Student: The target is a MarR family transcriptional regulator from Vibrio: MFESDKTKVRNLLVATRFGISASEMPTIIGVKQDKALKLINELKQEGEDIHSLGEGNNPEELVLYSIGEIEP

The starting nanobody is: EVQLVESGGGLVQAGGSLRLSCAASGFTFDIYTEGWYRQAPGKQRVVVASITSTGTIGYSNSVKGRFTISRDNAKNTVYLQMNSLKPEDTAVYYCAKKTIWFDGGILQAADYWGQGTQVTVSS

Backbone model:
């Protein structure tokens, strides 16, 4: 069975220790950058513990996301 | 054995430049993202610049226009050219490489870090 794009994004953010940017999503899991940003916001509104490094909300800004604490 | 070695740090006056290098060895797997992070005294480590395996580049707002990340695949080395340095750029700078793979359909990730190189910008 195919995983939904939201599930793919969630699983990636759970697996990362140091964060993944929306710009990396197309290469890693085949989810377009703009859709990844929408899905991250949806996960946040649904109560997922989204953490971020960096500033801004635009696709051109470097922001790394994870679910759970981002560890150095 | 995986090794990342940073170099190029030091003491520089405000307005000056430094070029950091991150030489990698011992990798036998795909690298999805390479990047530079920094940690100022008493603060969390934050991302400065990144470059993906496909060449997409990102910068934090605080360094955009002043710093440039690049990669020399022949030397397996990633660089950070830092221009117009400010005292606020003072930090330990780390390079990192992210690897991602699937194991039985389950996403796996591992991150590798250098030991860090000190950059001090005096006013």
């Amino acid at each position: 069975m195919f995983e939904s794009d939201k599930t793919k994004v969630r699983n990636l953010l759970v697996a990362t220790r140091f964060g993944i940017s929306a710009s990396e999503m197309p290469t890693i899991i085949g989810v377009k950058q703009d859709k990844a940003l929408k899905l991250i916001n949806e996960l946040k509104q649904e109560g997922e513990d989204i953490h971020s490094l960096g500033e801004g909300n635009n696709p051109e800004e470097l922001v790394l996301y994870s679910i759970g604490e981002i560890e150095p | 054995e995986v090794q990342l070695v940073e170099s190029g740090g030091g003491l520089v006056q405000a307005g000056g430049s430094l070029r950091l290098s991150c030489a990698a060895s011992g990798f036998t797997f795909d690298i999805y993202t390479e990047g530079w992070y920094r940690q100022a005294p008493g603060k969390q480590r934050v991302v400065v610049a990144s470059i993906t395996s496909t060449g997409t580049i990102g910068y934090s707002n605080s360094v955009k226009g002043r710093f440039t990340i690049s990669r020399d695949n022949a030397k397996n080395t990633v660089y950070l050219q830092m221009n117009s340095l400010k005292p606020e750029d003072t930090a330990v700078y780390y390079c990192a490489k992210k690897t991602i793979w699937f194991d039985g359909g389950i996403l796996q990730a591992a991150d590798y870090w250098g030991q860090g190189t000190q950059v001090t910008v005096s006013s």

All structures and outcomes here come from computation, not from experiment.

Binder Ser50, in CDR2, only grazes target Leu62. Is Ser50→Arg a predicted upgrade?

Tutor: No, a downgrade, so the starting design remains the parent. The variant has no reliable modelled pose, though a long, charged arginine may be hard to fit where serine sits.

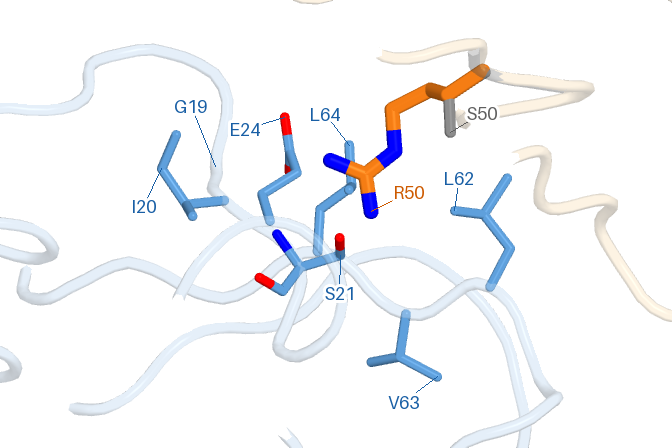
Ser50→Arg laid onto the parent's pose near target Glu24, Leu62 and Leu64, with the old side chain gray, the new one orange and target residues blue. Dashes in these pictures mark polar contacts in a single prediction; the text goes by what most predictions agree on, which may be fewer bonds.

Student: Binder Tyr59 in CDR2 brushes target Leu62, and Leu107 in CDR3 rests against target Leu12 and Ala15. Claim: Tyr59→Ile + Leu107→His binds about as well as the parent. True or false?

Tutor: False; it is predicted to bind worse, and its placement is uncertain. Polar histidine may suit that hydrophobic helix surface poorly, but either replacement could be responsible.

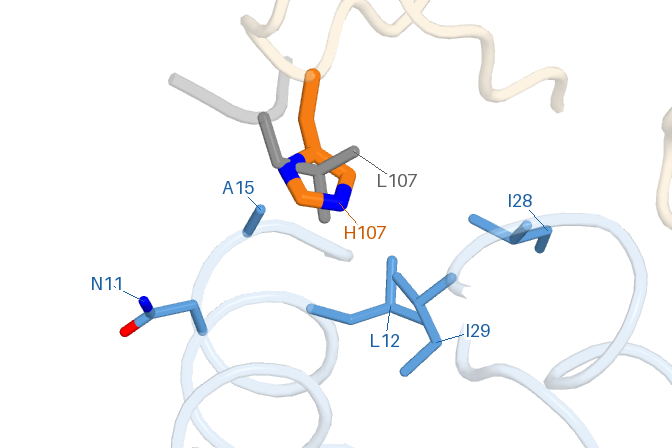
Leu107→His beside target Leu12, Ala15 and Ile28.

Student: Binder Thr54 in CDR2 just reaches target Thr27, and Ile100 in CDR3 lies against target Ile28. Does Thr54→Asp + Ile100→Phe lose or gain affinity?

Tutor: It gains a great deal of predicted affinity and becomes the parent. Asp54 meets target Thr27 with a hydrogen bond, while Phe100 spans target Leu12, Ile20 and Ile28. The binder framework gains contact with target Leu53 and Gly54, although binder Arg45 leaves target Pro72 and binder Lys98 loses its salt bridge to target Glu24. The ring plausibly fills a hydrophobic patch more completely, but this pair alone cannot assign the credit.

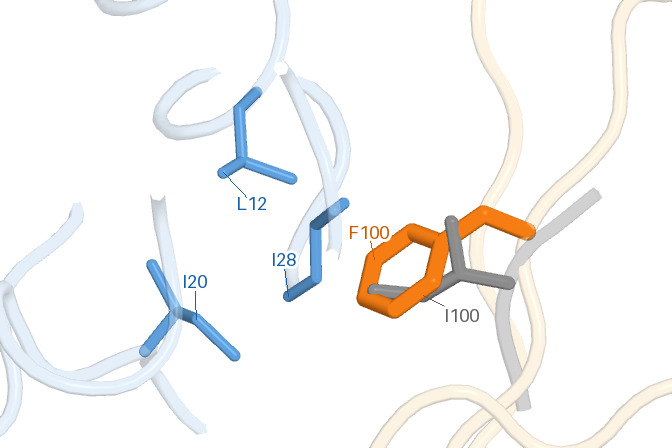
Ile100→Phe with target Leu12, Ile20 and Ile28.

Student: In CDR3, Leu107 contacts target Leu12 and Ala15, and Ala109 also meets that alanine. After Leu107→Ser + Ala109→Ser, does the binder attach better?

Tutor: No, it is expected to attach far less well. No dependable pose emerges. Small polar serines probably cover this nonpolar stretch of helix poorly.

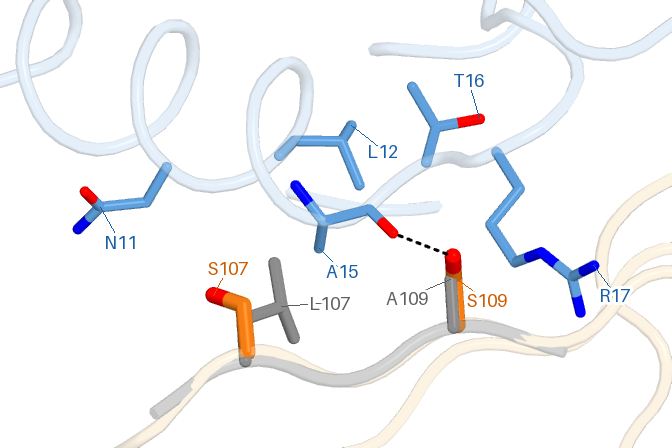
Leu107→Ser + Ala109→Ser near target Leu12, Ala15 and Thr16.

Student: Binder Tyr59 still only skims target Leu62. True or false: Tyr59→Arg strengthens binding.

Tutor: False; predicted binding gets weaker. Arg59 makes only glancing contact with target Glu60 and Leu62, with no salt bridge, and binder Thr33 gains contact with target Ile28. These contacts don't explain the loss.

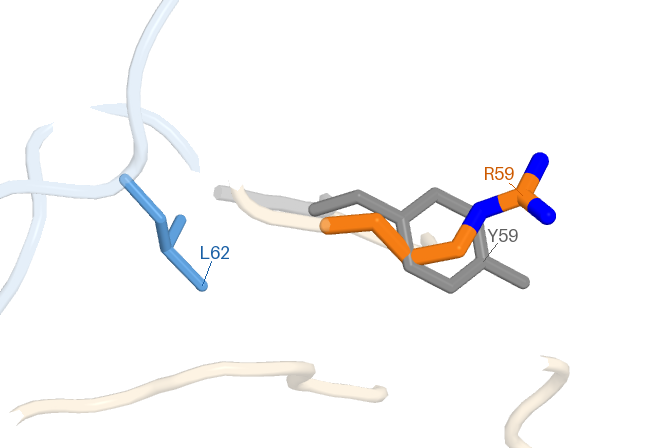
Tyr59→Arg beside target Leu62.

Student: In this parent, binder Ser50 sits against target Glu24. True or false: with Ser50→Lys, the binder no longer binds as well.

Tutor: True, it is predicted to bind less well. Lys50 forms a salt bridge with target Glu24 and reaches Leu62, but binder Tyr37 and Val46 lose contact with target Leu64 and Gly54, respectively. As with arginine, a long cationic side chain may crowd this spot, costing more than a salt bridge repays.

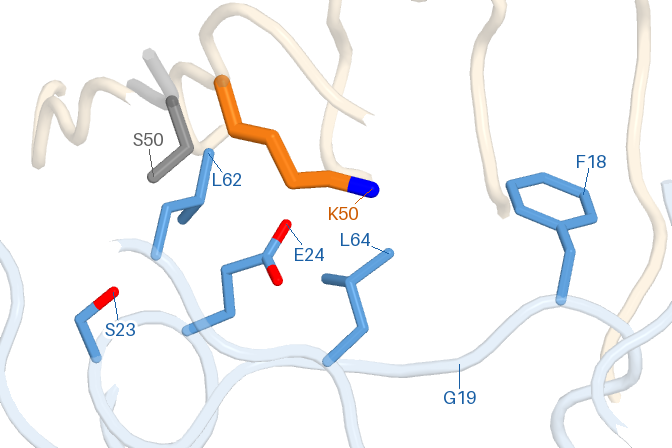
Ser50→Lys among target Glu24, Leu62 and Leu64.

Student: Take binder Tyr59, at the edge of target Leu62, and binder Leu107, against target Leu12 and Ala15. Is Tyr59→Gln + Leu107→Ser an upgrade?

Tutor: No, a large predicted downgrade, with no trustworthy placement. Both variants carrying Ser107 fare badly, which suggests that leucine's hydrophobic contact matters, though neither changes it alone.

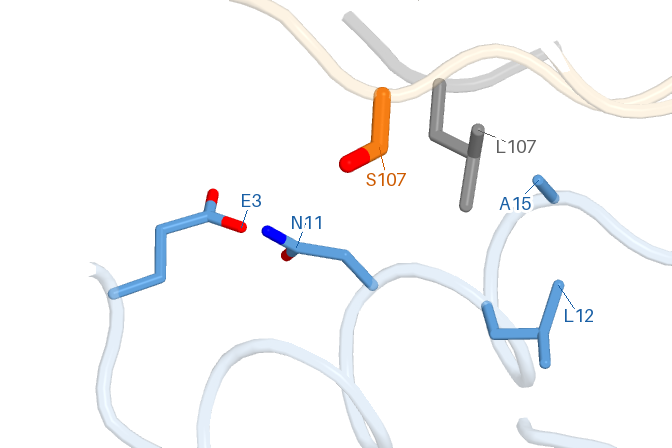
Leu107→Ser near target Asn11, Leu12 and Ala15.

Student: Binder Phe100 covers target Leu12, Ile20 and Ile28, while Gln108 in CDR3 has no lasting target contact. Claim: Phe100→Leu + Gln108→Val and the parent bind about equally. True or false?

Tutor: False; modelled binding is far worse, and the pose is unresolved. Leucine may be too small to span the patch that the ring covers, although Val108 could also contribute.

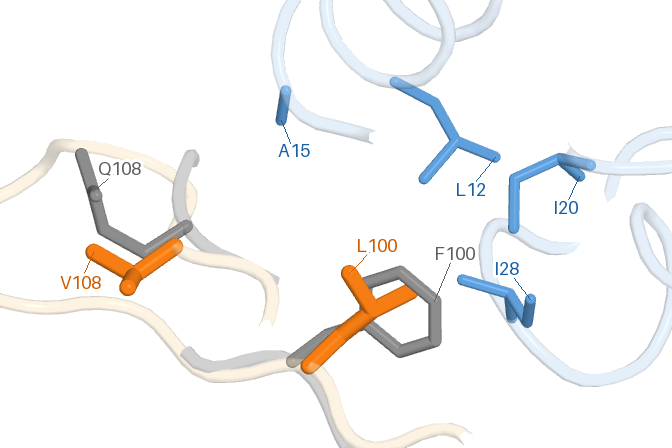
Phe100→Leu + Gln108→Val with target Leu12, Ala15, Ile20 and Ile28.

Student: Asp111 in CDR3 leans on target Phe18. Does Asp111→Ala lose or gain affinity?

Tutor: It gains predicted affinity and is the new parent. Ala111 stays against target Phe18, which binder Lys98 and Phe100 now also reach, and Lys98 regains its salt bridge to target Glu24. Binder Tyr37, Ser50 and Ala109 let go of target Leu64, Glu24 and Ala15, respectively. Removing a carboxylate probably suits the aromatic neighbour and may free the lysine to pair with the target.

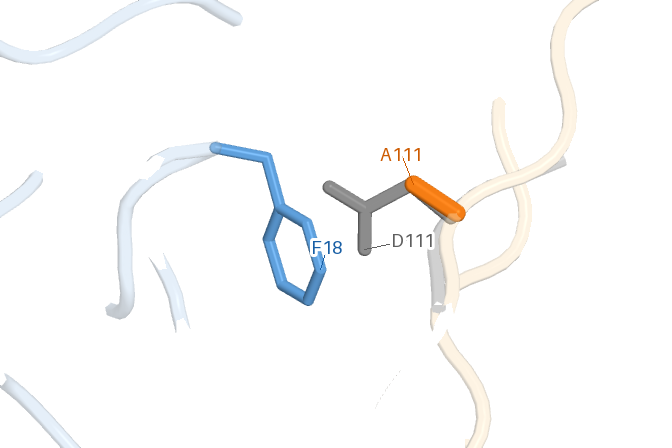
Asp111→Ala beside target Phe18.

Student: Binder Phe100 now touches target Leu12, Phe18, Ile20 and Ile28, sharing Phe18 with binder Ala111. After Phe100→Tyr + Ala111→Trp, does the binder attach better?

Tutor: No, it is computed to attach much less well. Trp111 touches target Phe18, but Tyr100 does not. Binder Leu107 picks up target Ala15, while target Glu55 loses its salt bridge with binder Arg38 and its contact with binder Val46. The added hydroxyl, the bulky indole or both may shift the binder.

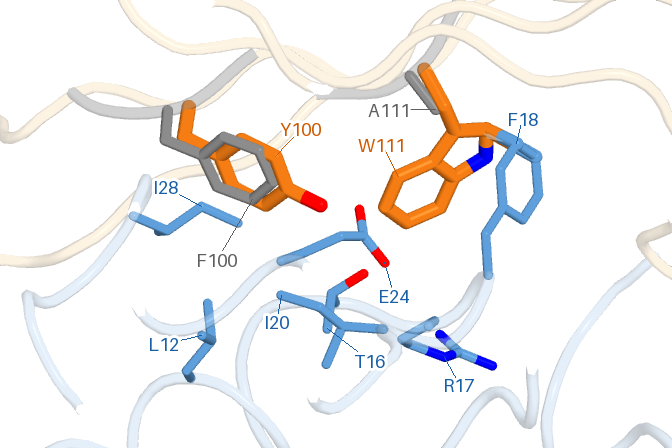
Phe100→Tyr + Ala111→Trp among target Leu12, Phe18, Ile20 and Ile28.

Student: Thr52 in CDR2 nestles against target Thr27 and hydrogen-bonds to it. True or false: Thr52→Tyr strengthens binding.

Tutor: False; predicted binding gets much weaker. Tyr52 spreads over target Ser23, Glu24 and Thr27, with its hydrogen bond now going to Ser23, and binder Asp54 no longer sits snugly on Thr27. The ring seems too large for a close fit against this helix.

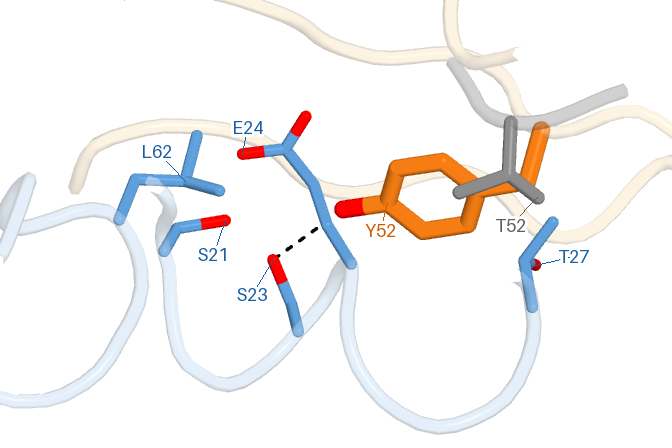
Thr52→Tyr near target Ser23, Glu24 and Thr27.

Student: Gly58 in CDR2 brushes target Leu62, and Thr99 in CDR3 makes no consistent target contact. True or false: with Gly58→Ala + Thr99→Leu, the binder no longer binds as well.

Tutor: False; it is predicted to bind better, and both replacements pass into the parent. Ala58 only grazes target Ser23 and Leu62, and Leu99 still finds no regular partner on the target, so contacts don't explain the gain. Either might stabilize the binder's own conformation.

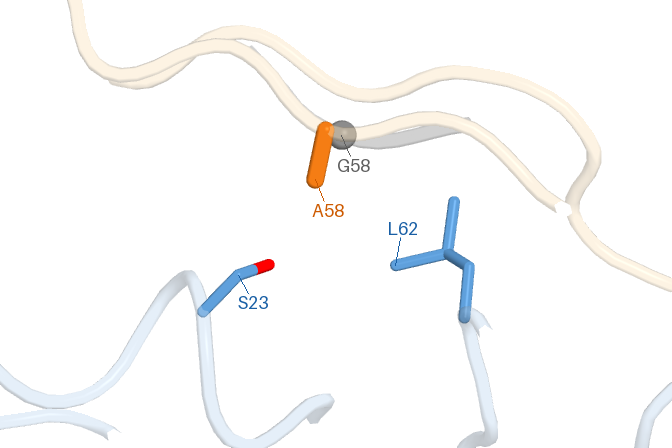
Gly58→Ala with target Ser23 and Leu62.

Student: Binder Asp54 hydrogen-bonds to target Thr27, and Ala110 in CDR3 lightly touches target Phe18. Is Asp54→Ser + Ala110→Ser an upgrade?

Tutor: No, more of a predicted sidegrade, so the parent stays. Ser54 keeps the hydrogen bond and the close contact, and Ser110 remains peripheral. Position 54 apparently needs no negative charge.

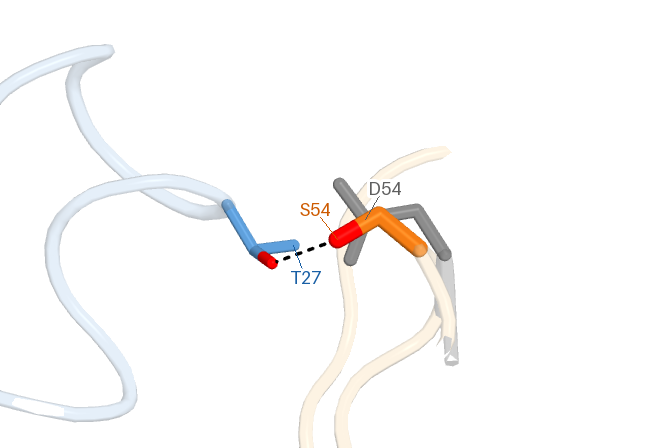
Asp54→Ser beside target Thr27.

Student: Binder Asp54 holds target Thr27. Lys98 in CDR3 lies along target Phe18, hydrogen-bonds to the target's Gly19 backbone and pairs with its Glu24. Claim: Asp54→Gln + Lys98→Ile binds about as well as the parent. True or false?

Tutor: False; it is expected to bind far worse. Gln54 touches target Thr27 without the hydrogen bond, and Ile98 keeps only target Phe18. Binder Phe100 trades target Phe18 and Ile20 for Thr16, and binder Trp113 leaves target Pro72. Losing lysine's charged tip is a likely cause, though Gln54 may share the blame.

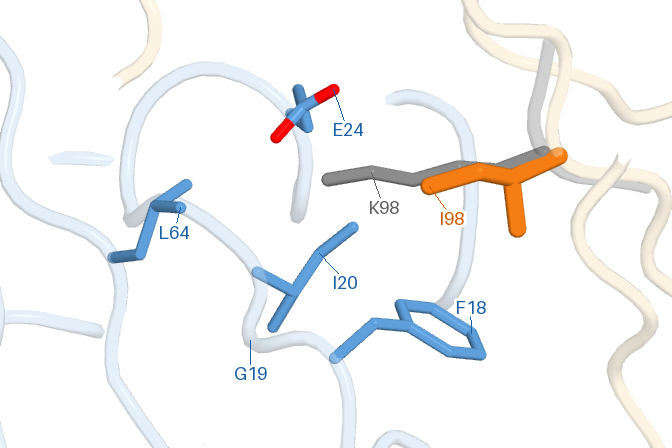
Lys98→Ile among target Phe18, Gly19 and Glu24.

Student: Binder Lys98 links target Phe18, Gly19 and Glu24, next to binder Phe100 on the hydrophobic patch. Does Lys98→Trp + Phe100→Tyr lose or gain affinity?

Tutor: Predicted affinity falls sharply. Trp98 retains only target Phe18. Tyr100 hydrogen-bonds to target Glu24 but gives up Leu12 and Phe18, and binder Ile31 and Thr33 slip off target Thr27 and Ile28. A neutral hydrogen bond probably cannot make up for the lost charge pair and hydrophobic contact.

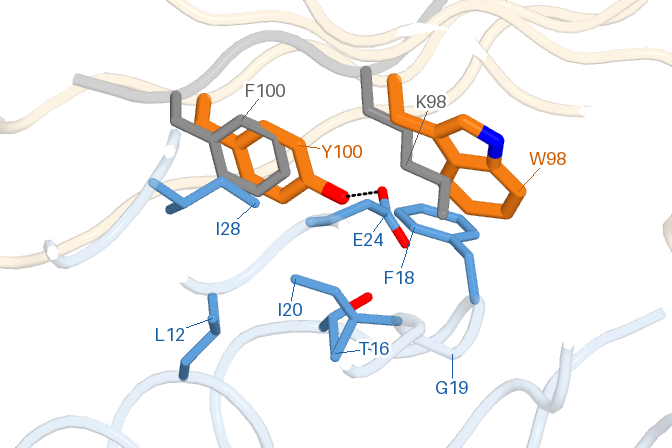
Lys98→Trp + Phe100→Tyr with target Phe18, Gly19, Ile20, Glu24 and Ile28.

Student: Binder Asp54 rests on target Thr27 and hydrogen-bonds to it. True or false: Asp54→Thr, restoring the starting residue, strengthens binding.

Tutor: False; predicted binding is essentially unchanged, and the parent keeps aspartate. Thr54 makes the same contacts, though binder Thr33 loses target Ile28. This suggests that Ile100→Phe supplies most of the gain from Thr54→Asp + Ile100→Phe.

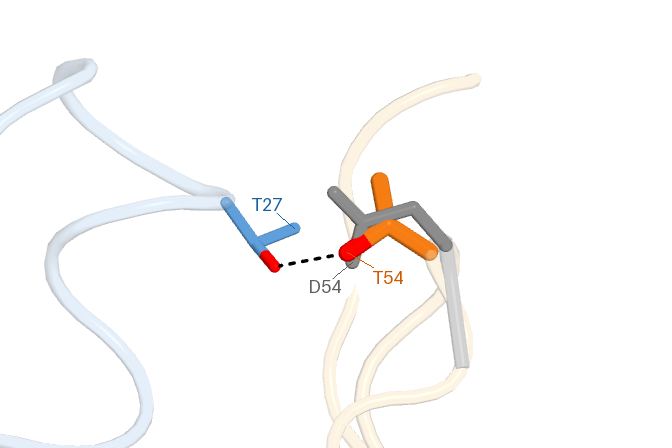
Asp54→Thr beside target Thr27.

Student: Thr33 in CDR1 hydrogen-bonds to target Glu24 and touches Ile28, while binder Thr52 hydrogen-bonds to target Thr27 and touches Glu24. True or false: with Thr33→Lys + Thr52→Tyr, the binder no longer binds as well.

Tutor: True, it is predicted to bind far less well and cannot be placed with confidence. Tyr52 is already very costly alone, so this says little about Lys33.

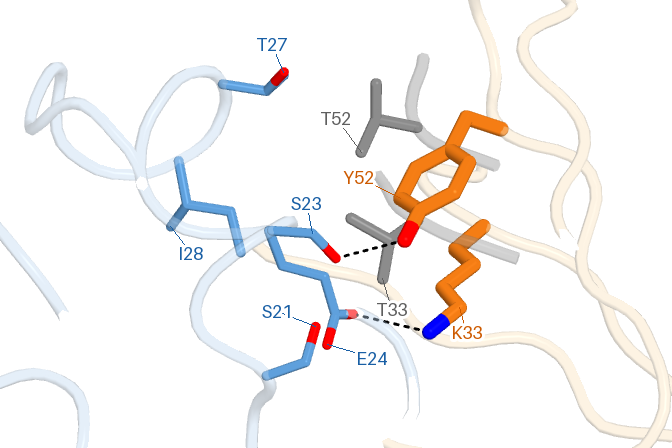
Thr33→Lys + Thr52→Tyr near target Ser23, Glu24, Thr27 and Ile28.

Student: Binder Ala58 skims target Ser23 and Leu62, and binder Phe100 covers target Leu12, Phe18, Ile20 and Ile28. Is Ala58→Phe + Phe100→Tyr an upgrade?

Tutor: No, a steep predicted downgrade. Phe58 settles against target Ser23, Tyr100 keeps the ring's partners, and binder Leu107 gains target Ala15. However, binder Ile31, Thr33 and Val46 lose target Thr27, Ile28 and Leu53, respectively. Every Tyr100 variant fares badly, hinting that a hydroxyl is unwelcome there, but each also adds a bulky residue elsewhere.

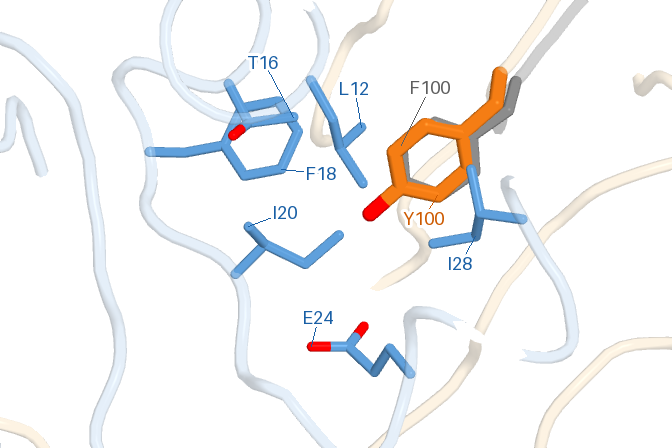
Phe100→Tyr among target Leu12, Phe18, Ile20 and Ile28.

Student: Binder Ala110 just reaches target Phe18. Claim: Ala110→Val and the parent bind about equally. True or false?

Tutor: True, about equally in the predictions, so the parent stays. Val110 still only brushes target Phe18. As with serine, this position seems too peripheral for a modest change to matter.

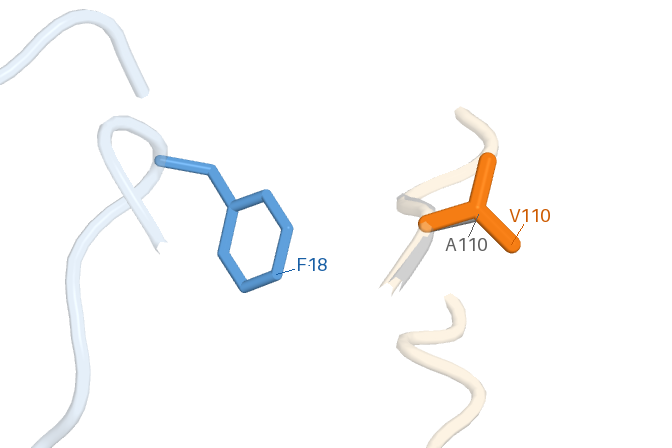
Ala110→Val beside target Phe18.

Student: Which design comes out best overall?

Tutor: The one carrying Thr54→Asp + Gly58→Ala + Thr99→Leu + Ile100→Phe + Asp111→Ala. Its interface is confidently modelled, and it is predicted to bind far better than the start. Its sequence is: EVQLVESGGGLVQAGGSLRLSCAASGFTFDIYTEGWYRQAPGKQRVVVASITSDGTIAYSNSVKGRFTISRDNAKNTVYLQMNSLKPEDTAVYYCAKKLFWFDGGILQAAAYWGQGTQVTVSS

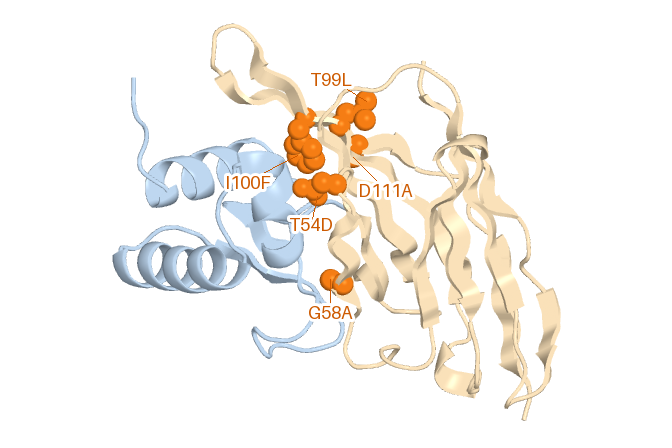
The whole final complex, with the target pale blue, the binder pale orange and side chains that differ from the start as orange spheres.

Student: What does this target want from a binder?

Tutor: The predictions favor a CDR3 that covers the target's hydrophobic patch: phenylalanine at 100 across target Leu12, Phe18, Ile20 and Ile28, leucine at 107 against target Leu12, and alanine rather than aspartate at 111 beside target Phe18. They also favor lysine at 98, reaching target Glu24 and the Gly19 backbone, although the evidence for 98 and 107 comes only from paired replacements.

Along the target's helix, they favor short polar side chains, with binder Thr33 bonding to target Glu24 and binder Thr52 to target Thr27. Aspartate, serine and threonine serve about equally at binder position 54. Binder Ala58 and Leu99 help as a pair, and Tyr59 is worth keeping, for reasons the contacts leave open. The framework extends the modelled interface, with Arg38 pairing with target Glu55, and Val46 and Val47 resting on target Leu53 and Leu64.

The predictions disfavor long positive side chains at binder position 50, a bulky ring at 52 and, less certainly, added polarity at 100 or 107. A new salt bridge or hydrogen bond is no assurance of better predicted binding when the surrounding fit is lost.